# Designing a minibinder against a HIRAN domain protein

A tyrosine stands in one of the target's loops, offering a broad aromatic face and a hydroxyl able to form hydrogen bonds. It belongs to a HIRAN domain-containing protein from Gemmatimonadota, and the designs aimed at it are helical minibinders of 88 residues.

Target: MIPPLPQDHPATFRTSVHGTIFADRAARIDQLGEGDALVLIPDPPMEDDPMVWVHLGTGDPLGHLPPEINQWMATWLLRGGSATATVAKLHGHDVPSYKRLIIEITCAQPDT

Starting binder: GISEVALEDILEIIMSPGVSLKEIIKAAEKPKEYLTDKEVIELLRERVKEKEVVEIFFGKKDEKEREKIIKRALEIIEKVEKYFKENN

Computed backbone of the complex, before any changes:
Amino acid sequence: MIPPLPQDHPATFRTSVHGTIFADRAARIDQLGEGDALVLIPDPPMEDDPMVWVHLGTGDPLGHLPPEINQWMATWLLRGGSATATVAKLHGHDVPSYKRLIIEITCAQPDT
Amino acid sequence: GISEVALEDILEIIMSPGVSLKEIIKAAEKPKEYLTDKEVIELLRERVKEKEVVEIFFGKKDEKEREKIIKRALEIIEKVEKYFKENN
């Protein structure tokens, strides 16, 4: 049921969230705390370059995953993959926007 | 520094699909506390050509696809430059 991860990819990893510079998203990020739960939502399968979007539990978007993760994870989620995401670290304005929100993703794995 | 952070934020916006020129110009106003319009434009042109910048926002791309991305970014920067000249 759960599809395999890419070869040698860790099931738990940290990544930045891109697309966070826009005012509504930046304001939402400013209210986050470490450990807060987030939701991963892939683009529909008809998209040419599908992304995985990061949302609040309330449904509002914060941004999307970087391209190296979107490349496999959008399809993986659409095929029945399941993952959790939490806020791992928040940097300030001394760091570029695409490096400010760091999340930890844990992917469900198939039984071995 | 702060001027480097502001430029990277503009780069993210320029590289984003579907972002309007209004949003790009709004973001480009932030570094004016530290840089002239000419300096902003020159630095943006240099940065969008960097393989590392393209890889951050688009991942690994072959040479043809990278050239398309850079060409689009340079066209956007040209529109920003025209705006700066018309409003300065």
């Amino acid at each position: 049921m759960i599809p395999p991860l890419p070869q040698d990819h860790p099931a738990t990893f940290r990544t930045s969230v891109h697309g966070t510079i826009f005012a509504d998203r930046a304001a939402r990020i400013d209210q986050l705390g470490e450990g807060d739960a987030l939701v991963l939502i892939p683009d529909p399968p008809m998209e040419d370059d599908p992304m995985v979007w990061v949302h609040l539990g309330t449904g509002d978007p914060l941004g999307h995953l970087p391209p190296e993760i979107n490349q496999w994870m959008a399809t993986w989620l659409l095929r029945g993959g399941s993952a959790t995401a939490t806020v791992a670290k928040l940097h300030g304005h001394d760091v570029p926007s695409y490096k400010r929100l760091i999340i930890e993703i844990t992917c469900a794995q198939p039984d071995t | 520094g702060i001027s480097e952070v502001a430029l990277e934020d503009i780069l993210e916006i320029i590289m984003s699909p579907g972002v309007s020129l209004k949003e790009i110009i709004k973001a480009a106003e932030k570094p004016k506390e530290y840089l002239t319009d000419k300096e902003v434009i020159e630095l943006l042109r240099e940065r969008v050509k960097e393989k590392e910048v393209v890889e951050i926002f688009f991942g690994k791309k072959d040479e043809k696809e990278r050239e398309k991305i850079i060409k689009r970014a340079l066209e956007i920067i040209e529109k920003v430059e025209k705006y700066f000249k018309e409003n300065n």

The tyrosine is target Y98, and the site around it consists mostly of loops, notably H18 to F22 and H93 to R100. The starting binder lays helix 1 across both, presenting V5, E8, D9, E12 and I13. Binder V19 meets target F22 from a loop, while I56 and F57 reach Y98 from helix 4.

Every structure here, and every gain or loss, is calculated rather than measured. Each step alters the baseline, meaning the best design so far, and is compared with it.

## Step 1: E12D

E12D is predicted to be deleterious. From helix 1, binder E12 hydrogen-bonds to the backbone of target G19 and rests against Y98. Aspartate keeps the charge but is one methylene shorter, and the variant cannot be docked with confidence. The carboxylate may no longer reach the loop.

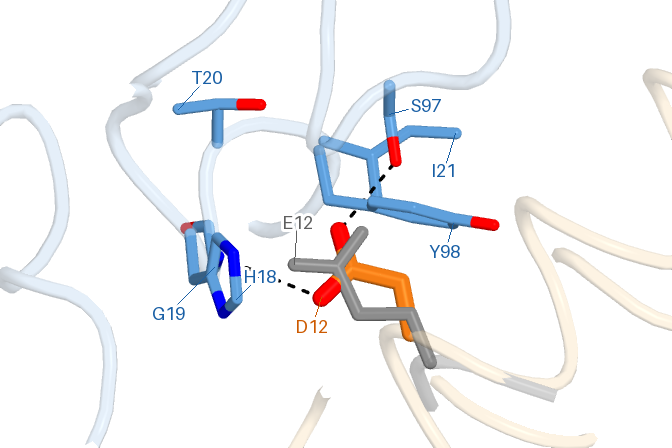
E12D near target G19, T20 and Y98, with the old side chain in gray, the new one in orange and target residues in blue. These views use one predicted model apiece and draw its polar contacts as dashes; the text goes by what most predictions agree on, which may be fewer bonds.

## Step 2: E33K

The E33K variant ranks lower. Binder E33, in helix 2, has no consistent contact with the target, yet reversing its charge leaves the binding pose uncertain. The contacts do not explain this loss.

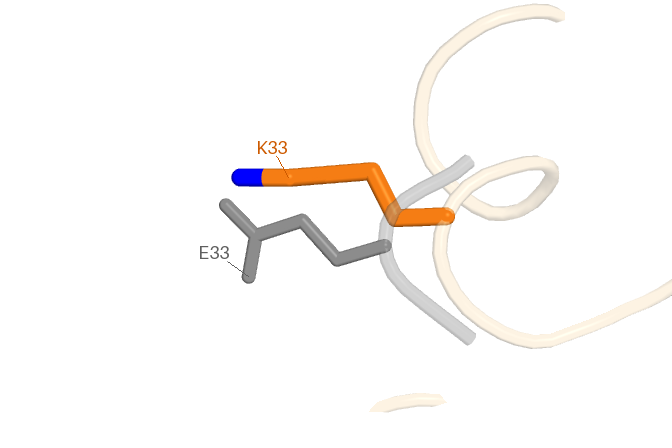
E33K, with no target residue close enough to be drawn.

## Step 3: E23A

With E23A, predicted binding is reduced. Binder E23, also in helix 2, only grazes target F22, and the alanine variant has no reliable pose. So marginal a contact is a weak explanation, and the starting design may simply be easy to unsettle.

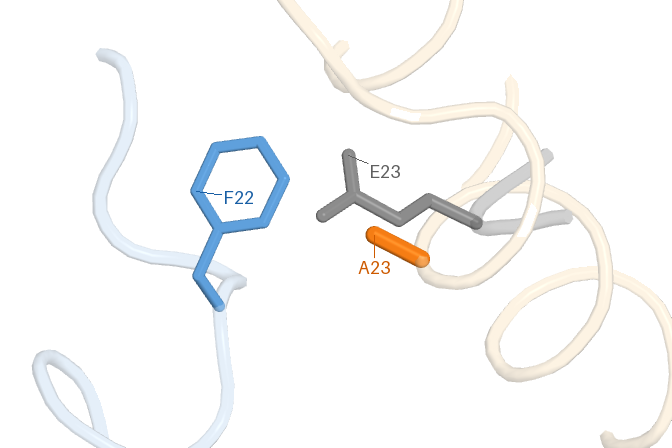
E23A beside target F22.

## Step 4: I13P

I13P brings a predicted loss. Binder I13 makes a hydrophobic contact with target I21, and with proline no trustworthy complex emerges. Proline lacks the amide hydrogen a helix needs, so it probably distorts helix 1 as well as shrinking the side chain.

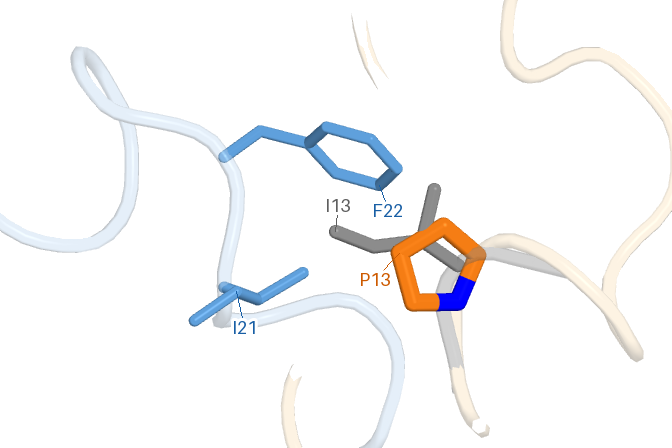
I13P near target I21 and F22, with the variant laid onto the earlier design's pose.

## Step 5: E8Y

E8Y is predicted to be beneficial. In helix 1, binder E8 lies against target P96 and Y98 and hydrogen-bonds to the latter. Tyrosine gives up that bond but touches both residues. Aromatic rings sit well against proline and other aromatics, which likely outweighs the lost polar contact. Y8 joins the baseline.

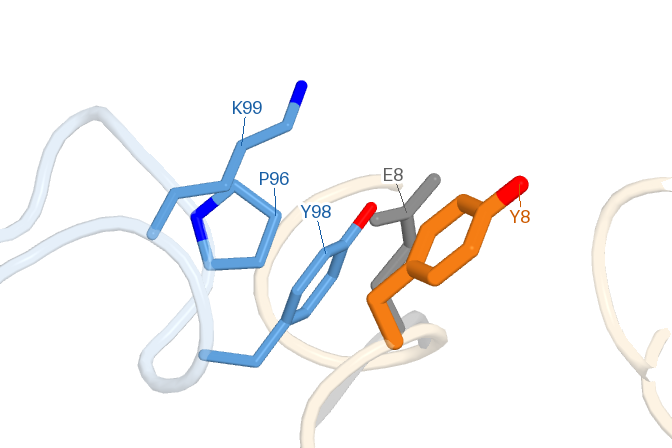
E8Y beside target P96, Y98 and K99.

## Step 6: V5S

For V5S, the predicted loss is large. Binder V5, early in helix 1, nestles against target D94, V95 and P96. Serine still touches P96 and forms hydrogen bonds to R100 and the backbone of H93 and V95. These apparently cannot replace valine's nonpolar fit, perhaps because the polar groups must shed water to make them.

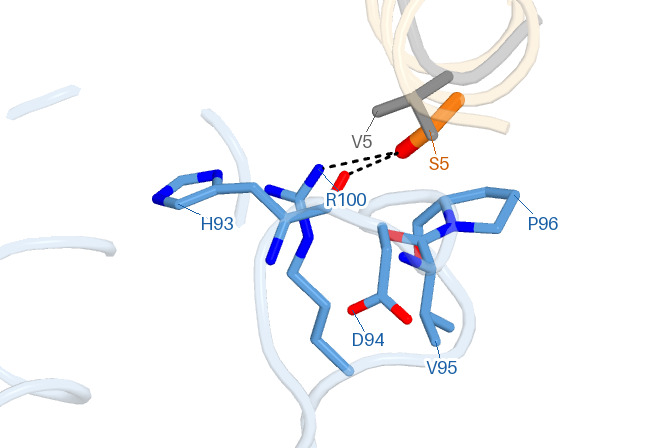
V5S among target H93, D94, V95, P96 and R100.

## Step 7: Y8S

Y8S ranks below the baseline. Serine keeps the contact with target P96 but loses Y98, and although binder D9 and E12 gain hydrogen bonds to target S97, these do not compensate. Position 8 seems to need a side chain that spans both rings.

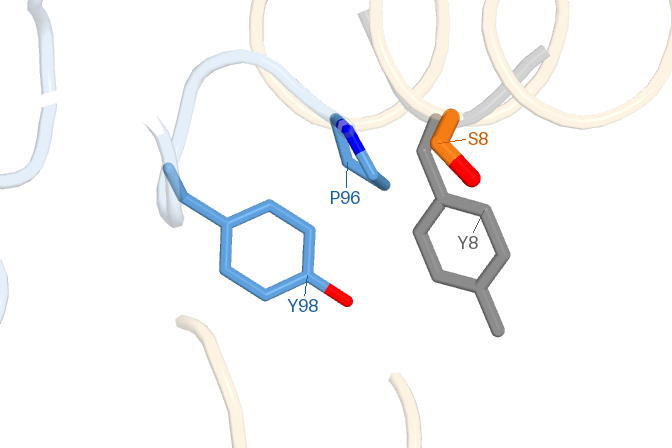
Y8S beside target P96 and Y98.

## Step 8: V5S and I56A

Combining V5S with I56A is predicted to be strongly deleterious. The pair removes the valine at target D94 to P96 and trims a helix 4 residue that leans on Y98, and the pose becomes indeterminate. V5S alone already gives a large loss, so the cost of I56A is unknown.

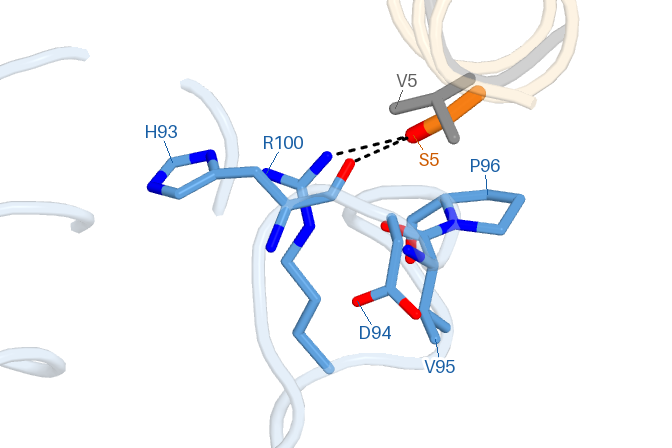
V5S, one of this step's substitutions, near target H93 to P96 and R100.

## Step 9: V5P and Y8E

Under V5P and Y8E, predicted binding is greatly reduced, and no dependable pose is found. Y8E undoes the gain of step 5, while proline replaces the valine at target D94 to P96 and constrains the backbone of helix 1. Both may contribute, in shares we cannot separate.

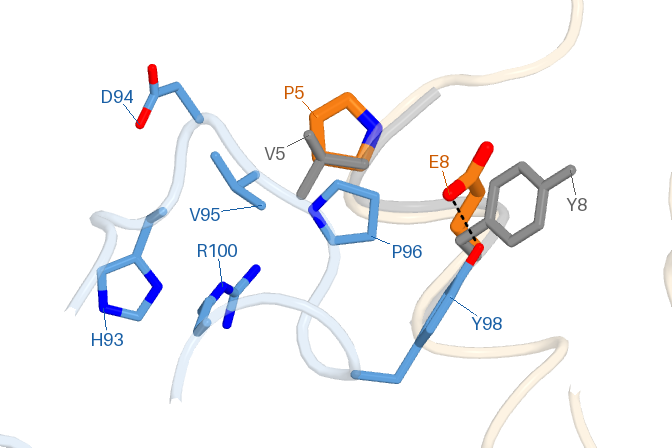
V5P and Y8E near target D94, V95, P96 and Y98.

## Step 10: I13L and V19M

I13L with V19M gives a predicted gain. In this baseline, binder I13 touches target I21 and F22, and leucine does the same. Methionine loses the steady contact that V19 has with F22, while binder E12 acquires hydrogen bonds to the backbone of target T20 and Y98. A small reseating of helix 1 could be responsible, but neither substitution can be credited alone. Both are carried forward.

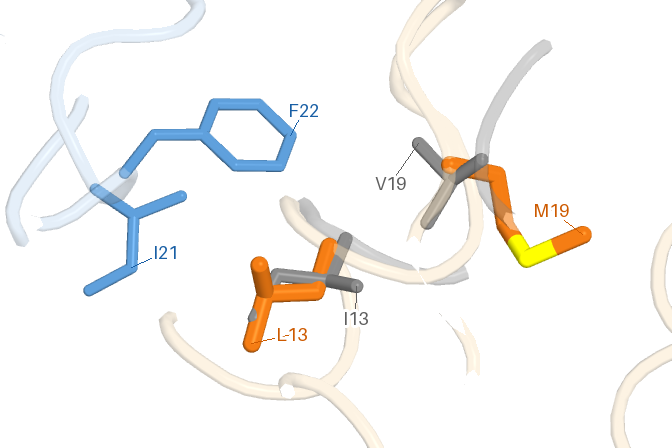
I13L and V19M beside target I21 and F22.

## Step 11: T36V

The T36V variant ranks far higher. Neither threonine nor valine at this helix 2 position makes lasting contact with the target. The interface changes elsewhere, as binder M19 and A27 now meet target F22 and E23 leaves it.

Valine resembles threonine in shape but has a methyl in place of the hydroxyl. It may improve the binder's internal packing and so adjust how helix 2 faces F22, though this is an inference. V36 enters the baseline.

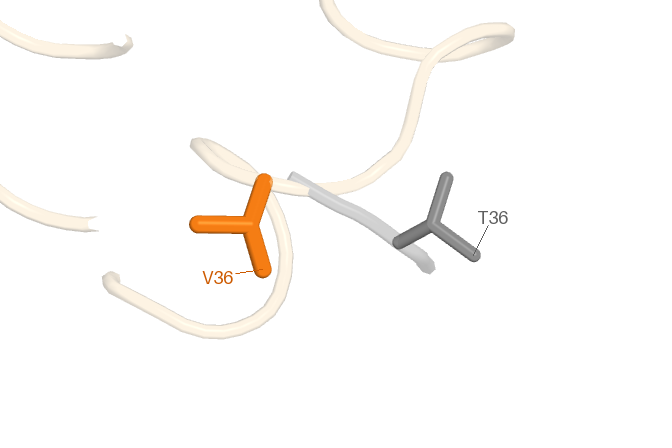
T36V, with the old binder laid onto the new pose and no target residue near enough to be drawn.

## Step 12: P17G and I56K

P17G and I56K together produce a large predicted loss. In the baseline, binder P17 touches target M51 from a loop and I56 lies against Y98, but the variant cannot be placed reliably. Glycine may loosen the loop, and lysine puts a charge where a hydrophobic group meets the ring. Either could be the cause.

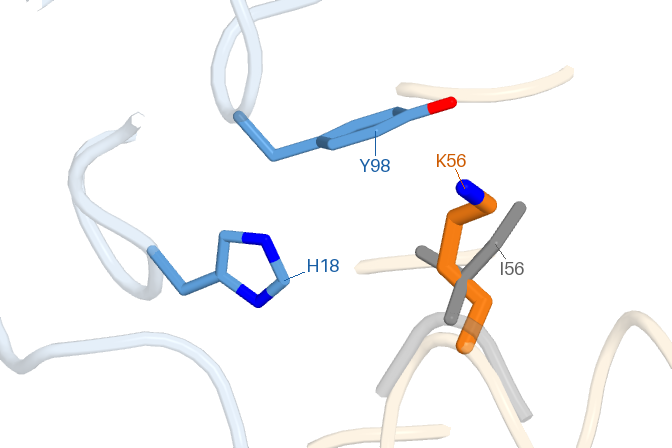
I56K, one of this step's substitutions, near target H18 and Y98.

## Step 13: E12V

E12V sharply reduces predicted binding. By now binder E12 hydrogen-bonds to the backbone of target G19, T20 and Y98, and also touches I21 and Y98. Valine retains only the nonpolar contact with Y98, and a new bond from binder D9 to target S97 does not make up the difference. Taken with E12D, this suggests the position needs both glutamate's length and its carboxylate.

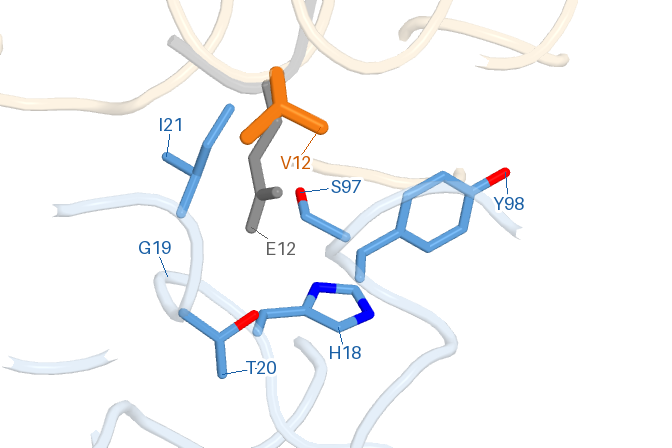
E12V among target G19, T20, I21 and Y98.

## Step 14: L13F and F57Y

The pairing of L13F and F57Y ranks far lower. Binder F13 still meets target I21 and F22, Y57 still meets Y98, and D9 and E12 gain hydrogen bonds to target S97. The contacts therefore reveal no clear cause. Crowding at position 13 or a poorly accommodated hydroxyl at 57 are both possibilities.

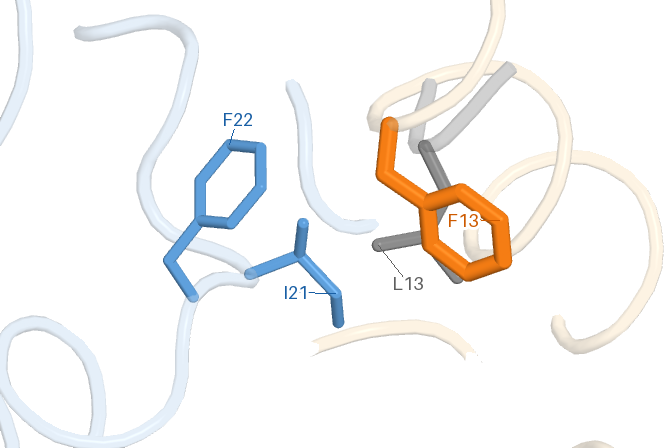
L13F, one of this step's substitutions, beside target I21 and F22.

## Step 15: L13I and F57W

With L13I and F57W, predicted binding is improved. Restoring isoleucine keeps the contact with target I21 but drops F22. In helix 4, tryptophan preserves the contact with target Y98 and extends to H18. The larger ring bridging both loops is a plausible source of the gain, although it is not tested alone. Both substitutions are kept.

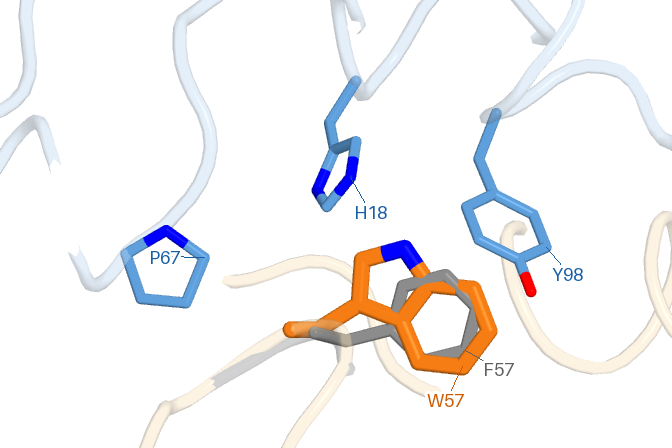
F57W, one of this step's substitutions, near target H18, P67 and Y98.

## Step 16: Y8F and S16W

Y8F plus S16W is predicted to be highly deleterious. Binder F8 still covers target P96 and Y98, and W16 touches F22 from its loop just as serine does. However, binder E12 loses its hydrogen bond to the Y98 backbone. The bulky tryptophan may displace helix 1, or the missing hydroxyl at position 8 may matter, and the pair cannot tell us which.

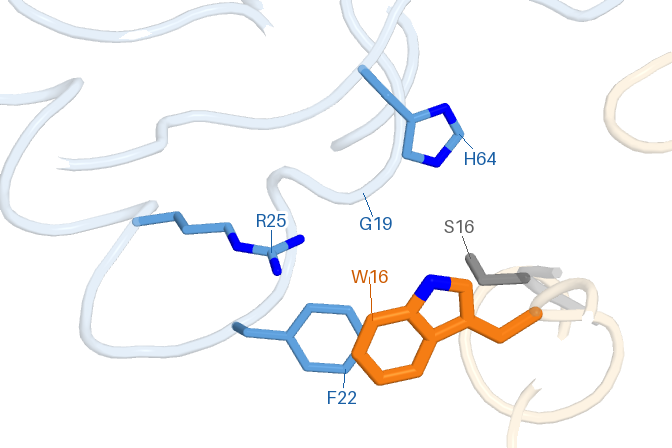
S16W, one of this step's substitutions, near target G19, F22, R25 and H64.

## What this target wants from a binder

The best design is that of step 15, which differs from the start by E8Y, V19M, T36V and F57W. It ranks far higher than the starting binder, and its interface is predicted with confidence.

Final binder: GISEVALYDILEIIMSPGMSLKEIIKAAEKPKEYLVDKEVIELLRERVKEKEVVEIWFGKKDEKEREKIIKRALEIIEKVEKYFKENN

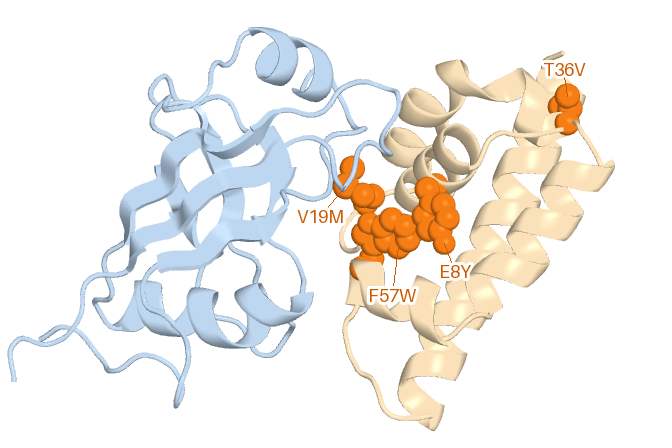
The final complex, with the target in pale blue, the binder in pale orange and side chains that differ from the start as orange spheres.

The predictions favor surrounding target Y98 with aromatic and hydrophobic side chains: tyrosine at binder position 8, which also covers P96, isoleucine at 56, and tryptophan at 57, which also reaches H18. They favor valine at 5 against target D94 to P96, and isoleucine or leucine at 13 against I21. Binder S16, M19 and A27 gather around target F22, and valine is preferred to threonine at 36, away from the interface.

The polar anchors are on helix 1. Glutamate is favored at 12, where it reaches the backbone of target G19 and Y98. Binder D9, never varied here, bonds to the backbone of target S97 and forms a salt bridge with R100.

The predictions argue against serine at 5 or 8, a shorter or nonpolar residue at 12, proline at 13, alanine at 23 and lysine at 33. Proline at 5, aromatics at 13 or 16, glycine at 17 and alanine or lysine at 56 are suspect, but appear only in pairs. Extra hydrogen bonds are not favored when they come at the expense of a close nonpolar fit.